# Side-chain replacements in a minibinder for a ubiquitin-like domain protein

The starting design is a helical minibinder of 73 residues, modelled against a ubiquitin-like domain-containing protein from Agaricineae, or possibly one domain of it.

Starting design: MSKREKLRKKILRLKKKIVKRHPEIKDKEQMLKDSDEYLKTRTEEQLQEFLFVLIEFLHIEGLMELYEEVENE

Target: MPEITIQVVHGDDPFPDPSLSIESSSSVAELKEAIAAWWNIPTDEQLLVYYTQPLQDNNTLETYNIGNDSKVQLVMQIPGLIPIFFNNGSRKTPVRVRQKDTISQLKEYILQKEGTNPDTYTITYNSRSVNDYTTVRELGLKTYDNVYFSAK

The binder's third helix lies across the target's strands. Its F52 sits among target residues including P83, F85, P94 and Y144, while its E49 and E56 form salt bridges with target R96. The first helix and following loop meet target Y51 and T52, and the fourth helix reaches target F85 and K92.

All structures and effects on binding here are computed estimates, presumably reasonable but never measured. Each mutant is made from and compared with the baseline, the best design so far. Residues belong to the binder unless marked as the target's.

## E49L, F52D, F57Y and E68R

Are these replacements expected to raise or lower affinity?

They are expected to lower it greatly. The mutant cannot be placed reliably on the target, so its contacts are unknown. Putting a charged aspartate into F52's largely nonpolar site is plausibly costly, but no replacement can be singled out.

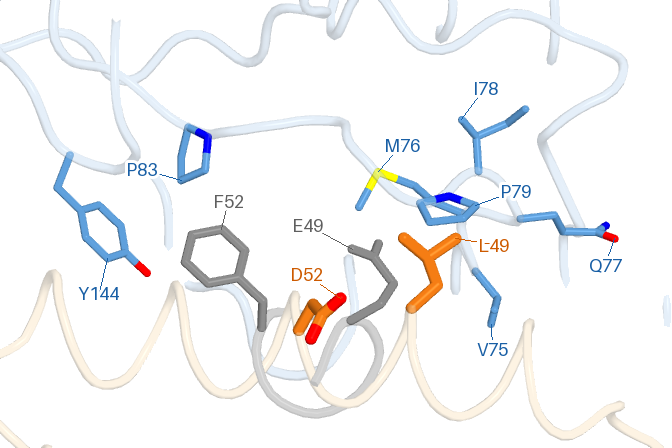
F52D and E49L near target Q77, P83 and Y144, with old side chains gray, new ones orange and target residues blue. Here and below, any dashes link polar atoms that lie close in one sampled model; only those that persist from model to model count as bonds in the text.

## K15Q

How does K15Q compare with the baseline?

It is predicted to bind better, and becomes the new baseline. In the first helix, glutamine stays against target T52 but lacks lysine's hydrogen bond to that residue's backbone. Elsewhere, M31 gains target Y50 and I60 gains target H10, while other contacts lapse. These exchanges do not clearly explain the improvement.

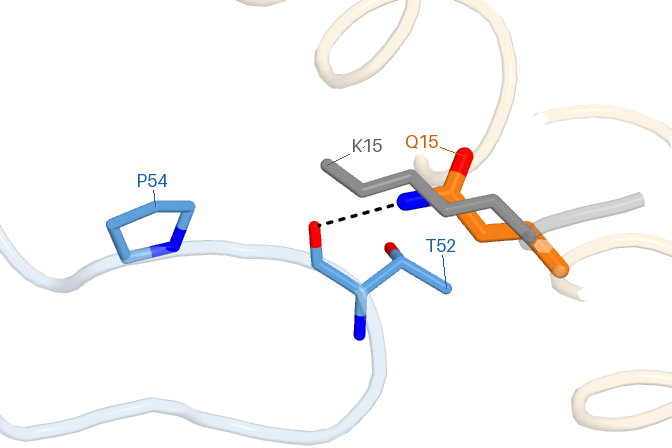
K15Q beside target T52 and P54.

## E49Y

Does E49Y affect binding?

It seems to: predicted binding weakens. Tyrosine lies against target Q77 and R96 and hydrogen-bonds to the arginine, but the salt bridge is gone, as is another between E61 and target K71. In this pose, the new contacts may not repay the lost charge pairing.

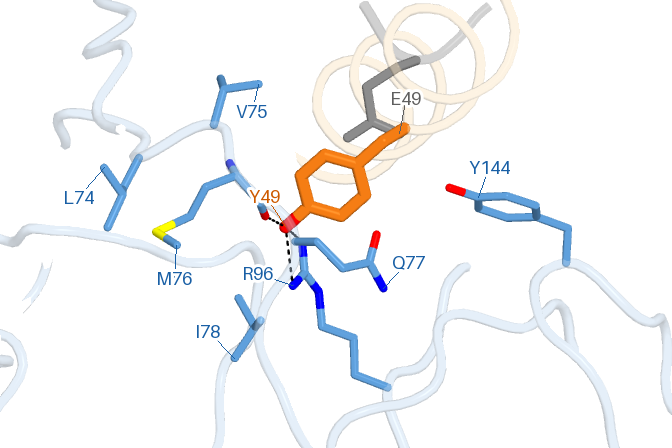
E49Y near target Q77, R96 and Y144.

## F52M, E56Q, F57I and E68D

Would you expect this set to help the binder engage?

No, it is predicted to hinder engagement severely. M52 loses the ring's contacts with target I84, F85 and P94, Q56 gives up the salt bridge to target R96, and I57 leaves target Y51. D68 gains a salt bridge with target K92, but the third helix's combined losses probably outweigh it.

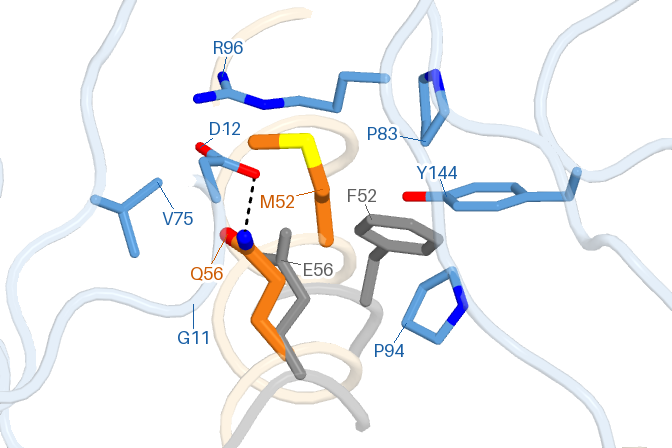
F52M and E56Q among target D12, P83, P94 and R96.

## V53K

Is V53K likely to enhance or reduce affinity?

A large reduction is predicted. Valine, midway along the third helix, rests on target V75 and makes a backbone hydrogen bond to target Q73. Lysine loses both and touches target L47 instead. A long, charged side chain probably fits poorly at this close, nonpolar contact.

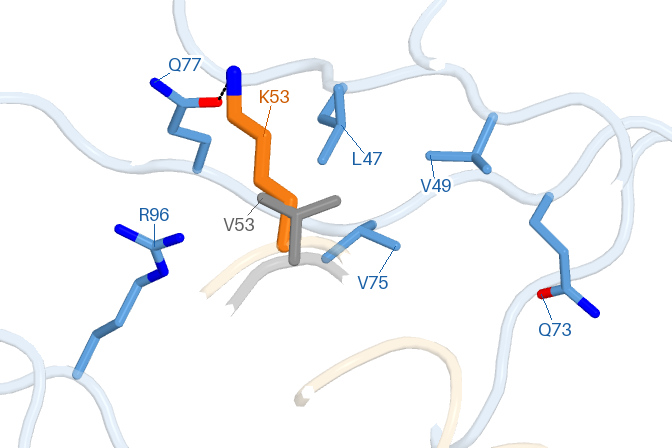
V53K near target L47, Q73 and V75.

## M31R

How does M31R fare against the baseline?

It probably underperforms. From the second helix, methionine lies along the target's Y50 to Q53 stretch, whereas arginine offers only a hydrogen bond to target Q53. Broad contact from a flexible, nonpolar chain seems more useful here.

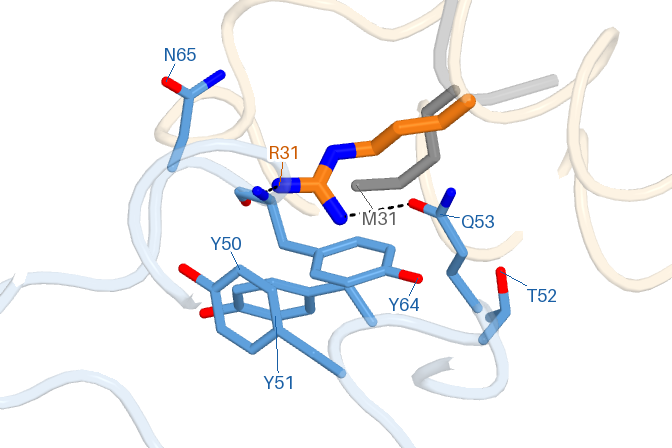
M31R beside target Y50, Y51, T52 and Q53.

## Q15L, E49Q, F57K and I60G

Do these replacements alter binding?

They seem to, with weaker binding predicted. L15 still meets target T52, but Q49 reduces the salt bridge with target R96 to a hydrogen bond. K57 loses target Y51, and G60 has no side chain to cover target V9 through G11. Any of these losses could contribute.

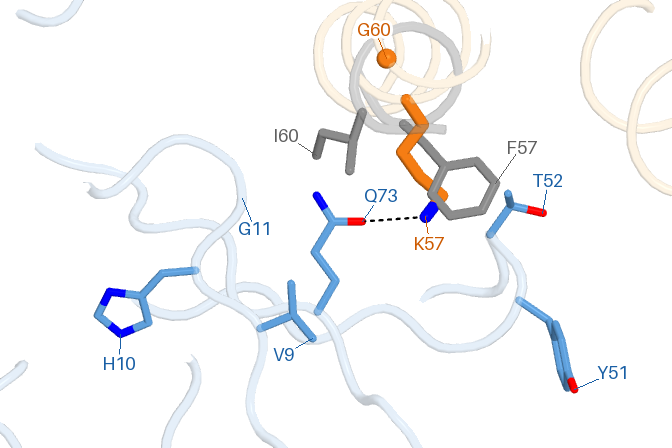
F57K and I60G with target V9, G11, Y51 and Q73.

## H22I, Q48D, V53A and I60R

Should this combination help engagement?

Yes, it is expected to help, and the whole set carries forward. I22 keeps contact with target Y51, A53 with target Q73 and V75, and R60 with target V9, while D48 only grazes target Y144. The pose shifts, bringing Y38 against target Q56 and letting E49 hydrogen-bond to target Q77. The benefit may come from this reseating, though no single replacement can claim it.

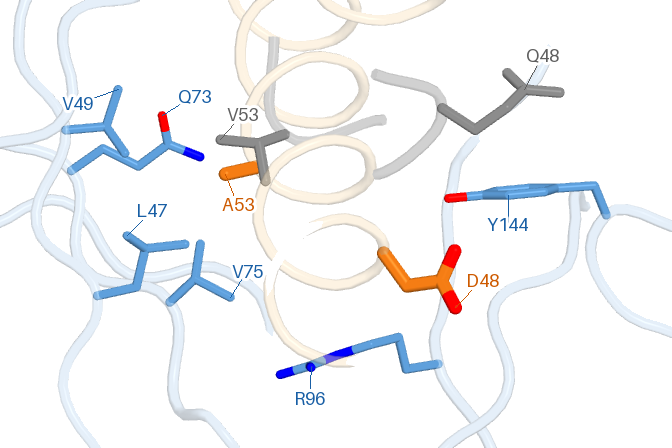
V53A and Q48D near target Q73, V75 and Y144.

## E49Y in the shifted pose

On this baseline, is E49Y expected to raise or lower affinity?

It is expected to raise it, and joins the baseline. Glutamate's hydrogen bond to target Q77 gives way to a ring that lies against target Q77 and I78 and hydrogen-bonds to the latter's backbone. This time E49 has no salt bridge with target R96 to lose, which may explain why the same replacement fares differently.

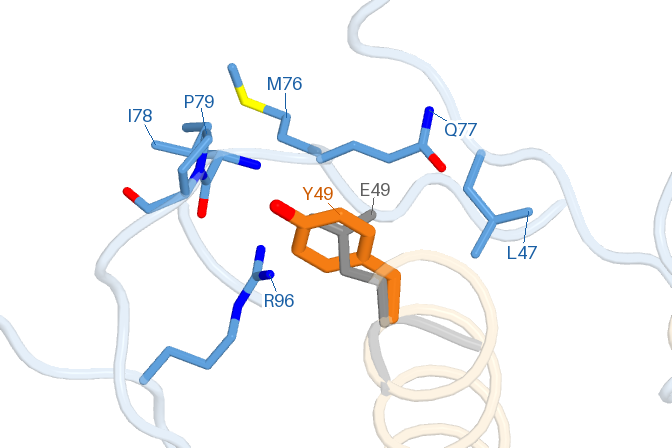
E49Y beside target Q77, I78 and P79.

## E68R

How does E68R measure up to the baseline?

It probably falls far short. In this baseline, E68 on the fourth helix forms a salt bridge with target K92. Arginine finds no lasting contact, and the charge reversal presumably turns attraction into repulsion.

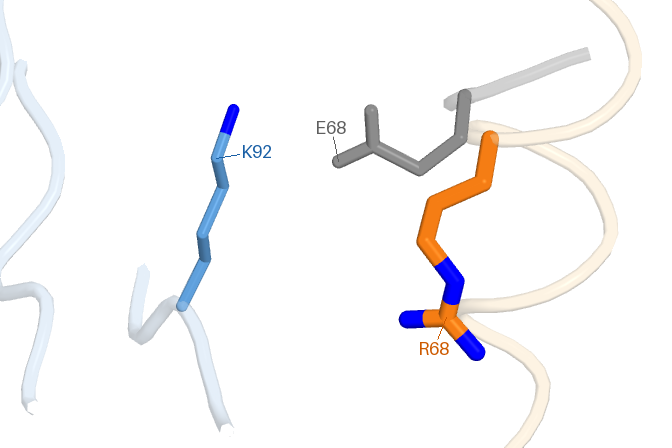
E68R with target K92.

## E24Q, I25Q, E45K and F52A

Does this set make a difference to binding?

Apparently so: modelled binding weakens sharply. Loop residues Q24 and Q25 let go of target Y51, while position 45 has little contact to lose. A52 retains target P83 but no longer reaches target P94, V95 or R96. Losing the ring is a plausible cause, although the loop replacements may share the cost.

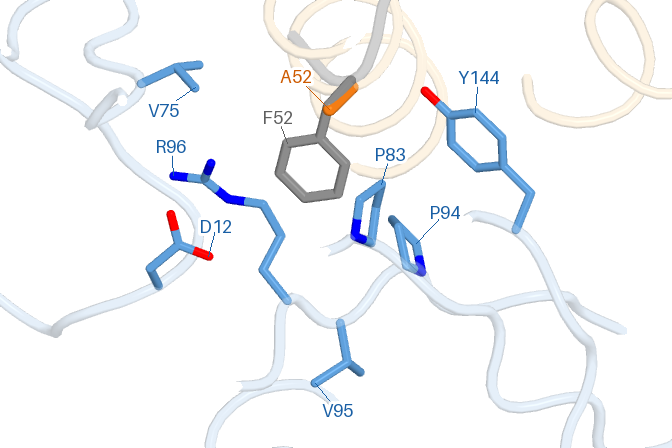
F52A among target P83, P94, V95 and R96.

## H59S

Would H59S help the binder engage?

No, predicted engagement is about the same, so the baseline keeps histidine. H59 hydrogen-bonds to target R91 and the backbone of target K92, and also touches target T93 and P94. Serine keeps only the proline contact, suggesting that those hydrogen bonds add little, perhaps because water can substitute.

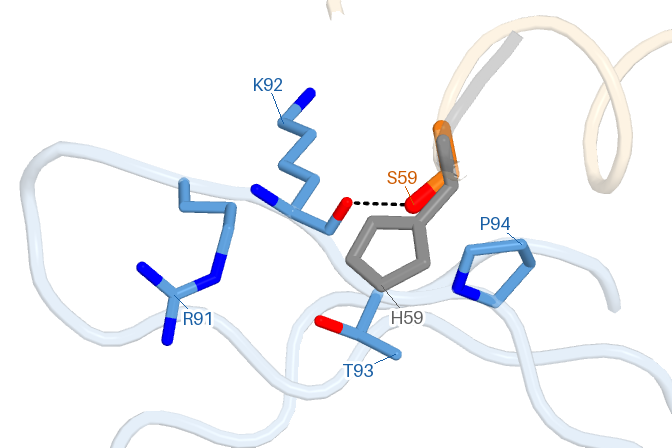
H59S beside target R91, K92, T93 and P94.

## Y67A

Should Y67A enhance or reduce affinity?

It is expected to reduce it greatly. The fourth-helix tyrosine leans on target F85, which alanine cannot reach. Contacts from I55 to target Y144 and from H59 to target R91 also disappear, so the ring may help seat this side of the binder.

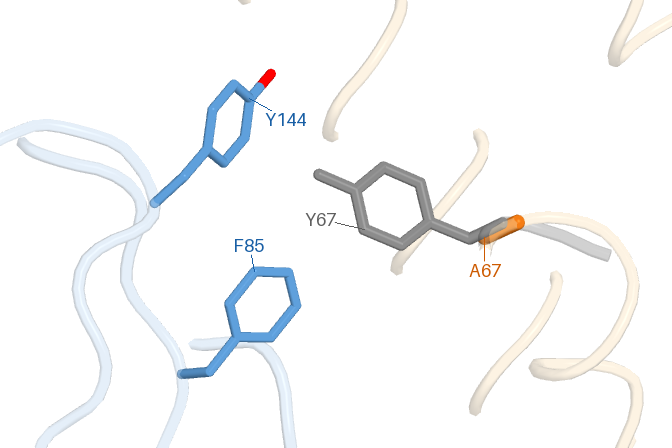
Y67A near target F85 and Y144.

## I55V

Where does I55V stand relative to the baseline?

It probably matches it, and is not kept. Valine is one carbon smaller but still touches target F85, P94 and Y144. Either branched, nonpolar side chain appears sufficient for this patch.

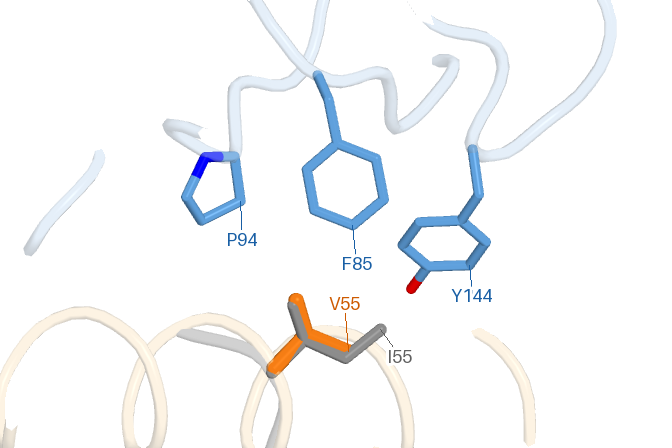
I55V among target F85, P94 and Y144.

## Y49D

Does Y49D change predicted binding?

It doesn't appear to, and tyrosine stays. Aspartate gives up target I78 but hydrogen-bonds to target Q77 and forms a salt bridge with target R96, while E56 pairs with target K113. Charge pairing may compensate for the missing ring.

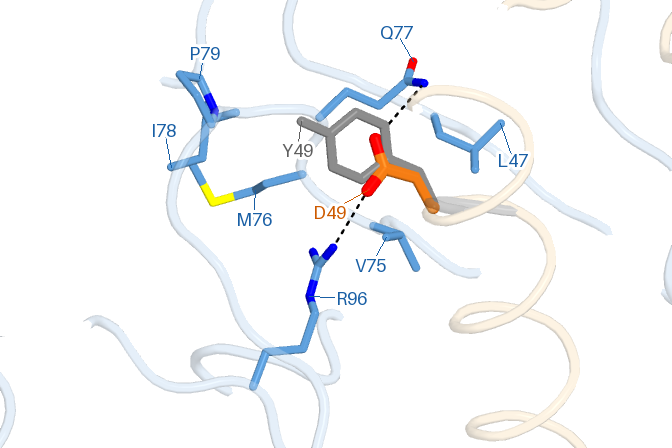
Y49D near target Q77, I78 and R96.

## I18L, E24A, I25L and Y49V

Would you expect these replacements to aid engagement?

No, modelled engagement seems unaffected, and the baseline stands. L18, A24 and L25 retain little or no contact with target Y51 and T52, and V49 trades target Q77 and I78 for target V75. The contacts do not explain why this costs so little.

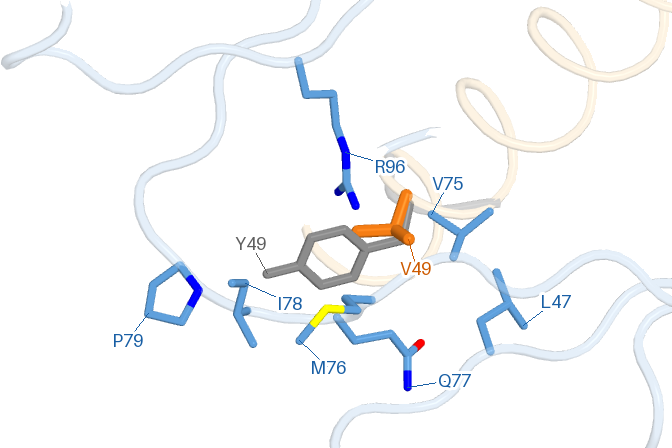
Y49V near target V75, Q77 and I78.

## The resulting design

The best design overall carries K15Q, H22I, Q48D, E49Y, V53A and I60R. It is predicted to bind far better than the start, with a confidently modelled interface.

Final sequence: MSKREKLRKKILRLQKKIVKRIPEIKDKEQMLKDSDEYLKTRTEEQLDYFLFALIEFLHREGLMELYEEVENE

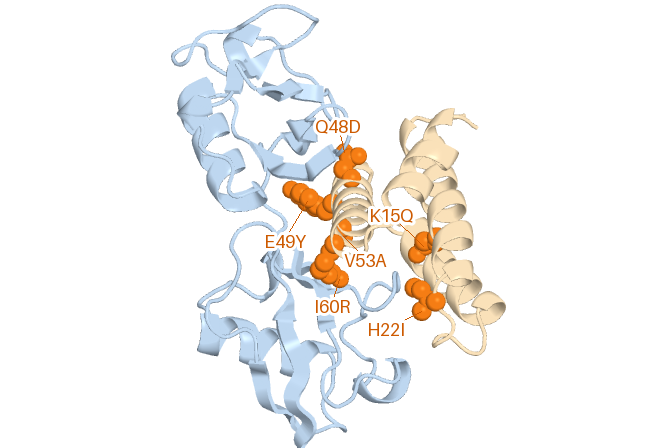
The final complex, with the target pale blue, the binder pale orange and side chains that differ from the start as orange spheres.

## What does this target want from a binder?

The predictions favor a third helix that sets nonpolar side chains against the target's strands: small alanine or valine at 53 facing target V75, and isoleucine or valine at 55 facing target F85 and P94. Phenylalanines at 52 and 57 also seem worth keeping, although they are only ever replaced alongside other residues.

Around that core, the predictions favor methionine at 31 beside target Q53, an aromatic ring at 67 on target F85 and an acid at 68 opposite target K92. Position 49 depends on context: glutamate beats tyrosine before the pose shifts, while afterward tyrosine is preferred and aspartate matches it. Positions 18, 24, 25 and 59 tolerate some change.

The clearest things to avoid, by these predictions, are lysine at 53, arginine at 31 or 68, and trimming away the ring at 67.